# Minibinder design against a Pseudomonas HicB antitoxin

The target is a type II toxin-antitoxin system HicB family antitoxin from Pseudomonas.

Target sequence: MYQYPLELHQEPTGVWLSCPDIPEMNASGDTLDEALDEALNGMESALLLYVDQRRKIPQASAVAGPGPVVRLPALTV

Starting binder: MSERKEKIAKRYQKFFDKMYRRGKKDGEEEKAFEIAKRTLEAAVKNDEELKEILRELFEKEKKSEEDEKIYEEVLKILQ

The two are predicted to dock like this:
Amino acid sequence: MYQYPLELHQEPTGVWLSCPDIPEMNASGDTLDEALDEALNGMESALLLYVDQRRKIPQASAVAGPGPVVRLPALTV
Amino acid sequence: MSERKEKIAKRYQKFFDKMYRRGKKDGEEEKAFEIAKRTLEAAVKNDEELKEILRELFEKEKKSEEDEKIYEEVLKILQ
Repeated sequence: MYQYPLELHQEPTGVWLSCPDIPEMNASGDTLDEALDEALNGMESALLLYVDQRRKIPQASAVAGPGPVVRLPALTV
Repeated sequence: MSERKEKIAKRYQKFFDKMYRRGKKDGEEEKAFEIAKRTLEAAVKNDEELKEILRELFEKEKKSEEDEKIYEEVLKILQ
């Protein structure tokens, strides 16, 4: 089970998230909750690129605090 | 050209469009564009198929004159 820490970027009209360990990931929404929901899709899309490129999936950084994370959807398989 | 790769490409195009439109509304378009550009660059760095699909998508998108300059920067990344 993998949890990747995210960087939160709040703007007046919306939220977007980046993943330092996976720079290909994108997620955004009108609210943090929407952006977090999109982060699952964003991570899946980015990781499929790694599979196509035969690249090793980067190890998740340690989660040091209560900041946002994305958990891979292993429970949905 | 794979259907999966096309779906992925459309996700990046939609992300860029959202960042651009929100950045304009917020007056923070430079920051929003840099982040969207970094994400696109990372995604296509190792995937020429994705780069080509994205180039086609951005080339076909109708743009205002103001938007044209920004999309020219995107196309340079996707060359």

All structures and binding changes described here were predicted by computation, not observed in experiments.

## The binder's first helix

For this binder, K18R was predicted to be binding-neutral. The lysine, in the first helix, had only grazed target S28, whereas arginine hydrogen-bonded to it. The extra bond brought no evident benefit, and the starting binder remained the working design.

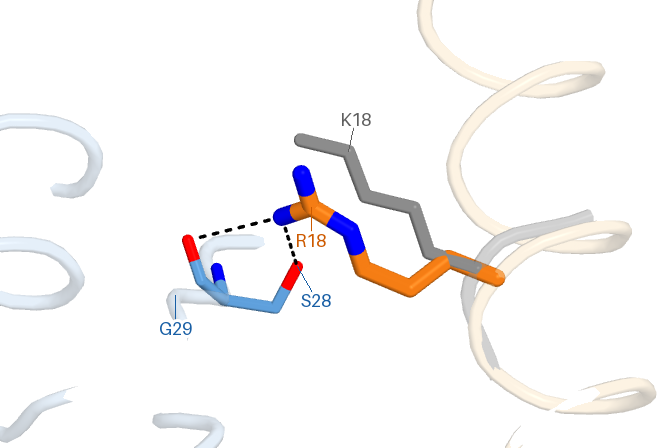
K18R near target S28 and G29, with the old side chain gray, the new one orange and target residues blue. Dashes in these pictures mark polar contacts in a single prediction; the description keeps to bonds found in a majority of the models.

K25S: no predicted change in binding. Lysine at the end of the same helix had rested against target loop residue T13, which the shorter serine hardly reached. That packing seemed dispensable, and the substitution was not kept.

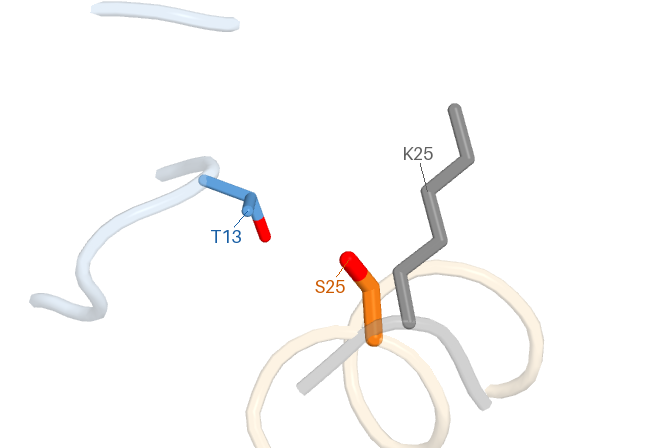
K25S beside target T13.

As far as predicted binding goes, R11Y was beneficial. Arginine had formed a salt bridge with target E38, hydrogen-bonded to the backbones of N26 and E38, and lain against N41. Tyrosine gave up the bonds to E38 but kept the one to N26, and packed on both N41 and G42. Glycine has no side chain, so G42 plausibly left room for a flat ring against the target helix. Among other shifts, binder F15 gained contact with target A27, and binder K18 formed a salt bridge with target E34. This variant became the working design.

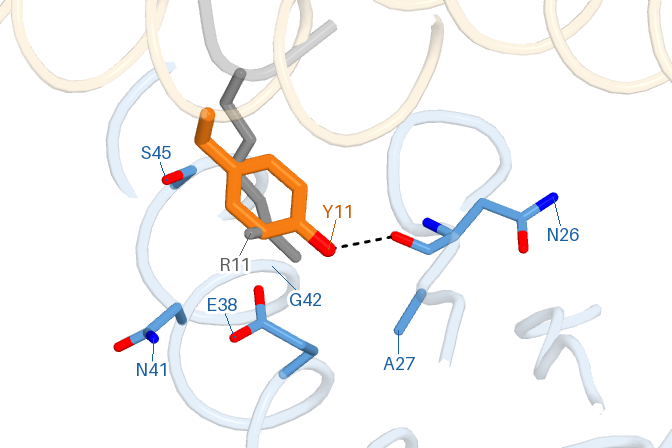
R11Y among target N26, A27, E38, N41, G42 and S45.

## Where the binder's helices meet the target's strands

With T39Y and N46T together, predicted engagement with the target faded sharply. Binder T39, in the second helix, had packed against and hydrogen-bonded to target N26, while binder loop residue N46 had touched target Q53. The variant could not be placed reliably on the target. Tyrosine may have been too bulky, but the two effects could not be separated, and neither substitution was kept.

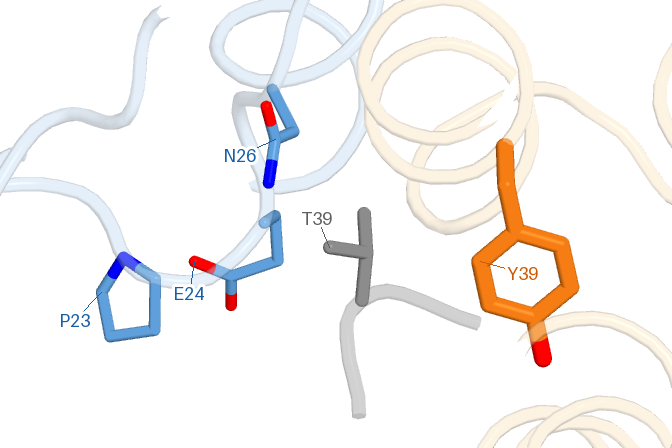
T39Y near target P23, E24 and N26, with the variant laid onto the earlier design's pose.

Y11L with A43K left a much weaker binder in the model, with no dependable bound arrangement. Leucine could not supply tyrosine's hydrogen bond to the target N26 backbone. Lysine put a long, charged chain where alanine had just brushed target E24 and L49. Either could have been responsible, and both were dropped.

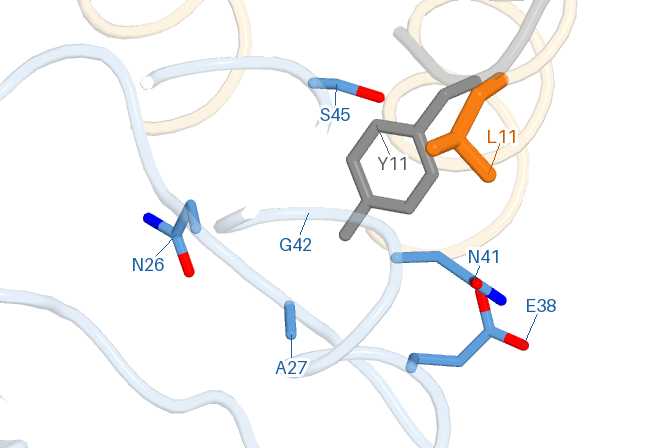
Y11L near target N26, A27, E38, N41, G42 and S45, with the variant laid onto the earlier design's pose.

The A32L variant lost a great deal of predicted affinity. This second-helix alanine had made no consistent target contact, yet with leucine the model found no convincing complex. The larger side chain may have crowded the target's strands or the binder's own helices. Alanine stayed.

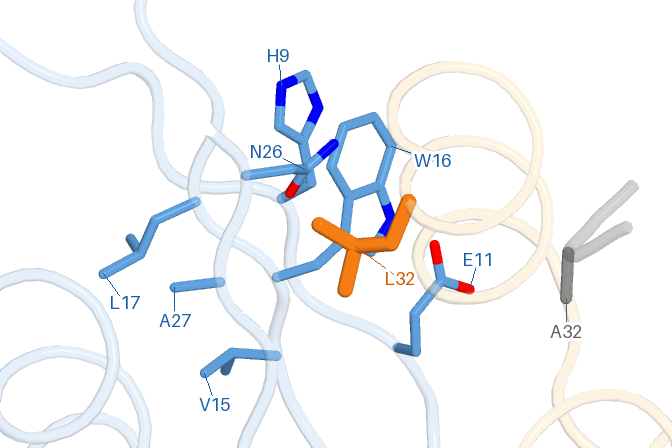
A32L near target H9, E11, V15, W16, L17, N26 and A27, with the variant laid onto the earlier design's pose.

For this binder, D17L with E29K was predicted to help binding. Neither position, in the first and second helices respectively, touched the target steadily before or after. Elsewhere, binder I8 regained contact with target L48, binder Y11 packed on target E38, and the salt bridge between binder K18 and target E34 disappeared. Removing two negative charges and adding a positive one may have suited the acidic target, though neither substitution was tested alone. Both entered the working design.

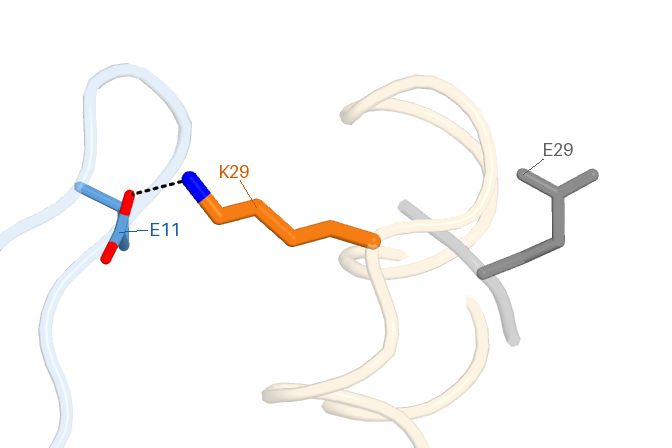
E29K near target E11, with the old binder laid onto the new pose.

T39F: a worse binder by prediction. Phenylalanine spread across target W16, S18, P23, M25 and N26, but lost threonine's hydrogen bond to N26. Binder R22 also lost its hydrogen bonds to target S28 and G29. The broader contact apparently did not make up for a disturbed fit, a reading consistent with the earlier tyrosine variant. Threonine was retained.

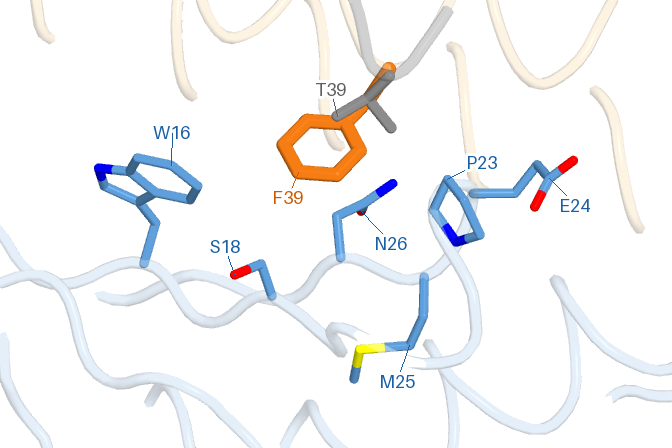
T39F against target W16, S18, P23, E24, M25 and N26.

## Along the target's helix

In terms of modelled binding, I8F was strongly detrimental. Isoleucine in the binder's first helix had nestled against target L48 and L49. Phenylalanine kept those contacts and reached D52, but binder Y11 lost its hydrogen bond to the target N26 backbone and its packing on E38 and N41. The ring may have levered the helix out of position, and it was not kept.

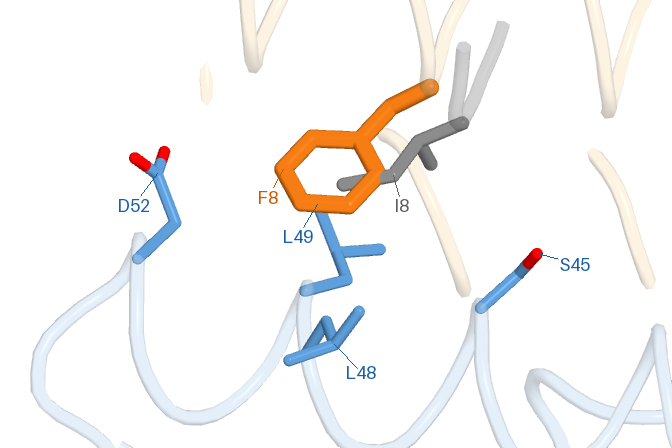
I8F beside target S45, L48, L49 and D52.

The Y11F variant's predicted engagement with the target fell steeply. The ring still lay on target N41, G42 and S45, but without the hydroxyl it lost the N26 backbone bond, along with contact with E38. The salt bridge from binder K14 to target E38 also went. Arginine and tyrosine could both bond to that backbone, while phenylalanine and leucine could not, which suggested that the bond anchored this position. Tyrosine stayed.

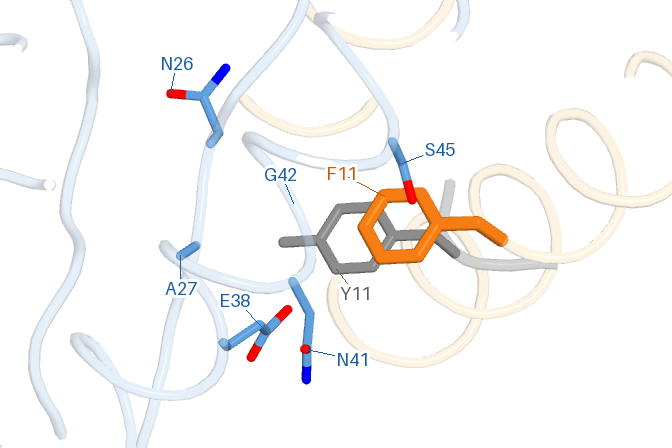
Y11F among target N26, A27, E38, N41, G42 and S45.

## The rim of the interface and the positions behind it

R22Q left an about equally good binder in the model. Arginine, late in the first helix, had hydrogen-bonded to target S28 and the G29 backbone and formed a salt bridge with D30. Glutamine only skimmed this area, while binder K18 settled against target S28. The arginine's network seemed replaceable, but with no gain the working design was unchanged.

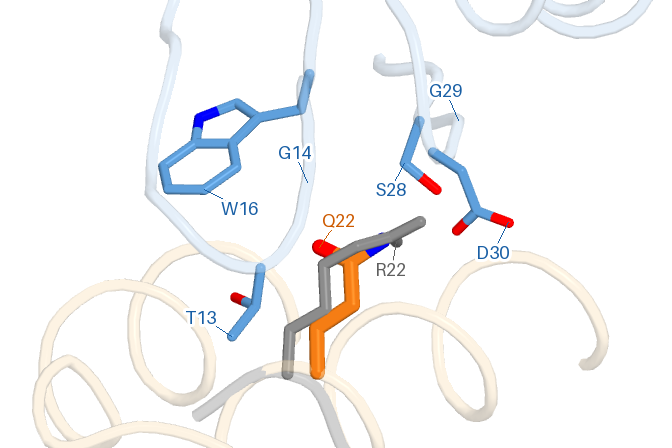
R22Q near target T13, G14, W16, S28, G29 and D30.

The R4K variant lost predicted affinity. Arginine near the binder's N-terminus had formed a salt bridge with target D52, whereas lysine held no lasting target contact. Positive charge alone was apparently insufficient, perhaps because the bridge needed arginine's reach and broad guanidinium group. Arginine was retained.

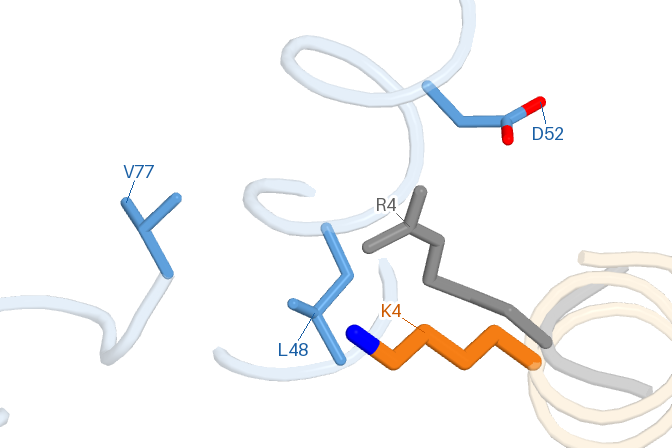
R4K near target L48, D52 and V77.

For this binder, D26N was computed to be binding-neutral. Aspartate, in the loop after the first helix, had hydrogen-bonded to target T13, and asparagine merely packed against it. Binder R22 also lost its bond to target S28. These polar contacts appeared to count for little, and the substitution was not adopted.

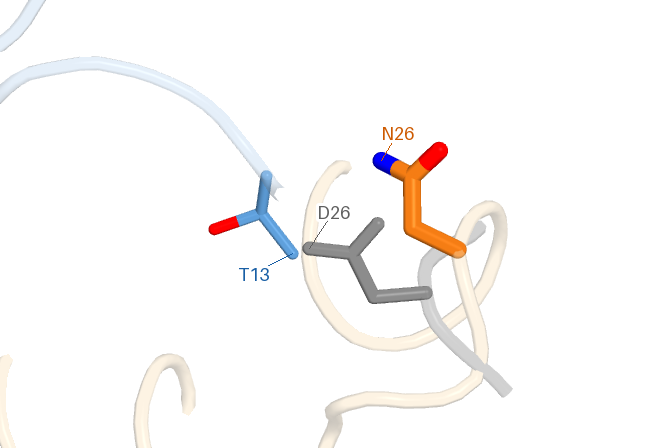
D26N beside target T13, with the old binder laid onto the new pose.

I35V: a better binder, according to the model. Both side chains packed from the second helix onto target W16, so the contacts did not explain the gain. Valine, one carbon smaller, may have sat more comfortably against the tryptophan ring. It joined the working design.

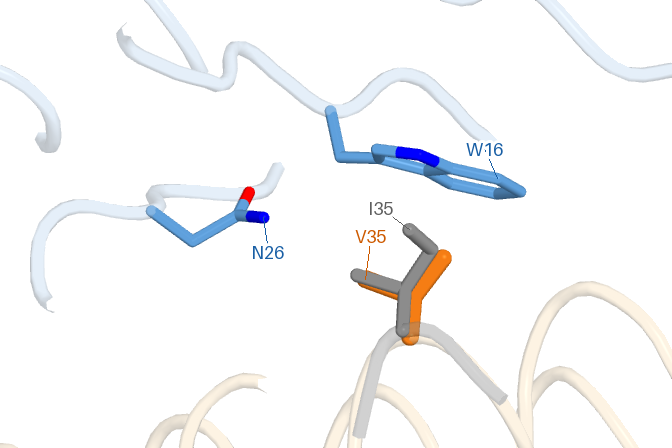
I35V near target W16 and N26.

As far as predicted binding goes, K62R was detrimental. Neither side chain at this binder loop position made steady target contact, and the charge was unchanged. The contacts offered no explanation, and lysine stayed.

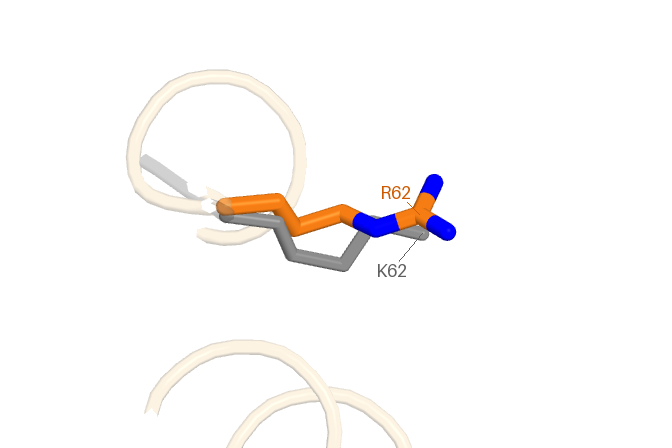
K62R, with no target residue close enough to be drawn.

The K25E variant's predicted engagement with the target remained steady. Glutamate, like lysine, only brushed target T13. As with serine earlier, the side chain here seemed to matter little, even with its charge reversed. The working design kept lysine.

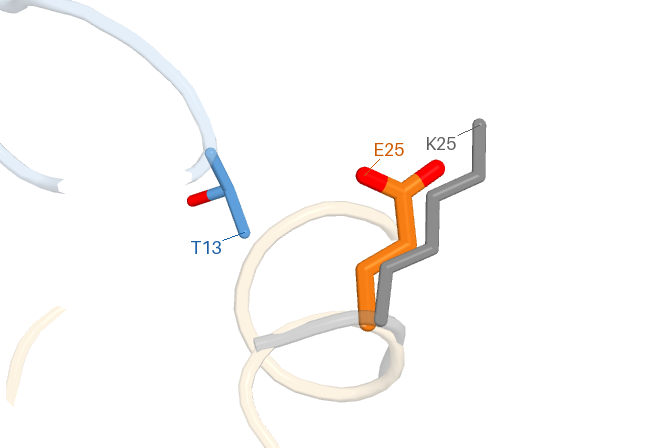
K25E beside target T13.

E6I left the binder about equally good in the prediction. Neither residue at this first-helix position engaged the target. Binder I8 gained contact with target S45 while binder Y11 lost contact with target E38, to no net effect. The substitution was not carried forward.

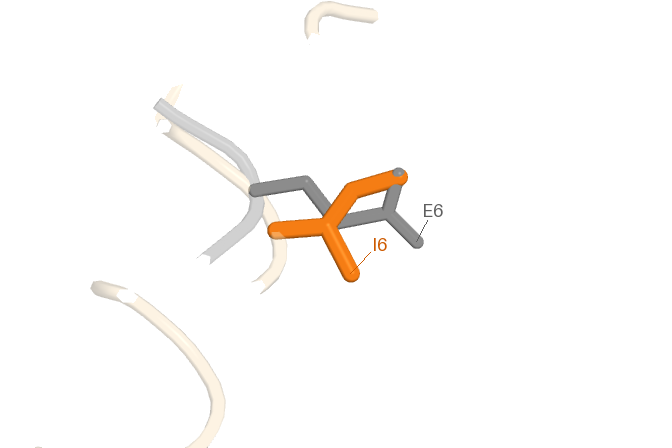
E6I, with no target residue close enough to be drawn.

## The resulting interface

The best design carried R11Y, D17L, E29K and I35V. It was predicted to bind far better than the starting binder, with a confidently modelled interface.

Final binder: MSERKEKIAKYYQKFFLKMYRRGKKDGEKEKAFEVAKRTLEAAVKNDEELKEILRELFEKEKKSEEDEKIYEEVLKILQ

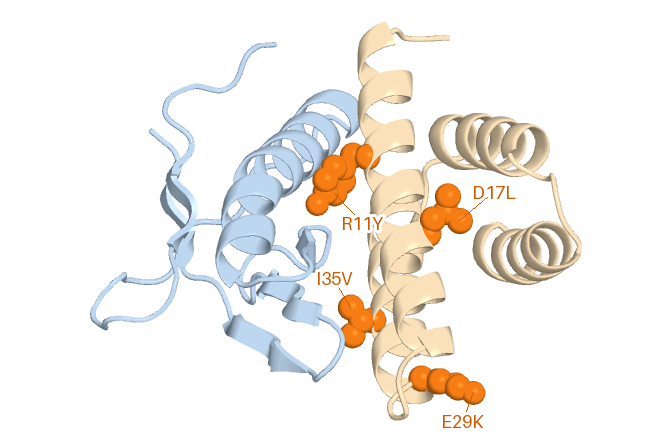
The final complex, with the target pale blue, the binder pale orange and side chains that differ from the start as orange spheres.

The predictions favored tyrosine at binder position 11, with its ring on target N41, G42 and S45 and a hydrogen bond to the N26 backbone. Farther along the target helix, they favored isoleucine at binder position 8 against L48 and L49, and arginine at position 4 for the salt bridge to D52. Binder Y12, bonded to the target E24 backbone, and F15, on target N26 to S28, were also part of the interface but were never varied.

Facing the target's strands, the predictions preferred compact side chains: valine at binder position 35 against W16, threonine at 39 bonding to N26, and alanine at 32. The L17 and K29 pair also helped, possibly through charge, while binder positions 6, 18, 22, 25 and 26 tolerated the substitutions tried. The changes to avoid, by these predictions, were added bulk at 8, 32 or 39, loss of hydrogen bonding at 11, lysine at 4 and, for unexplained reasons, arginine at 62.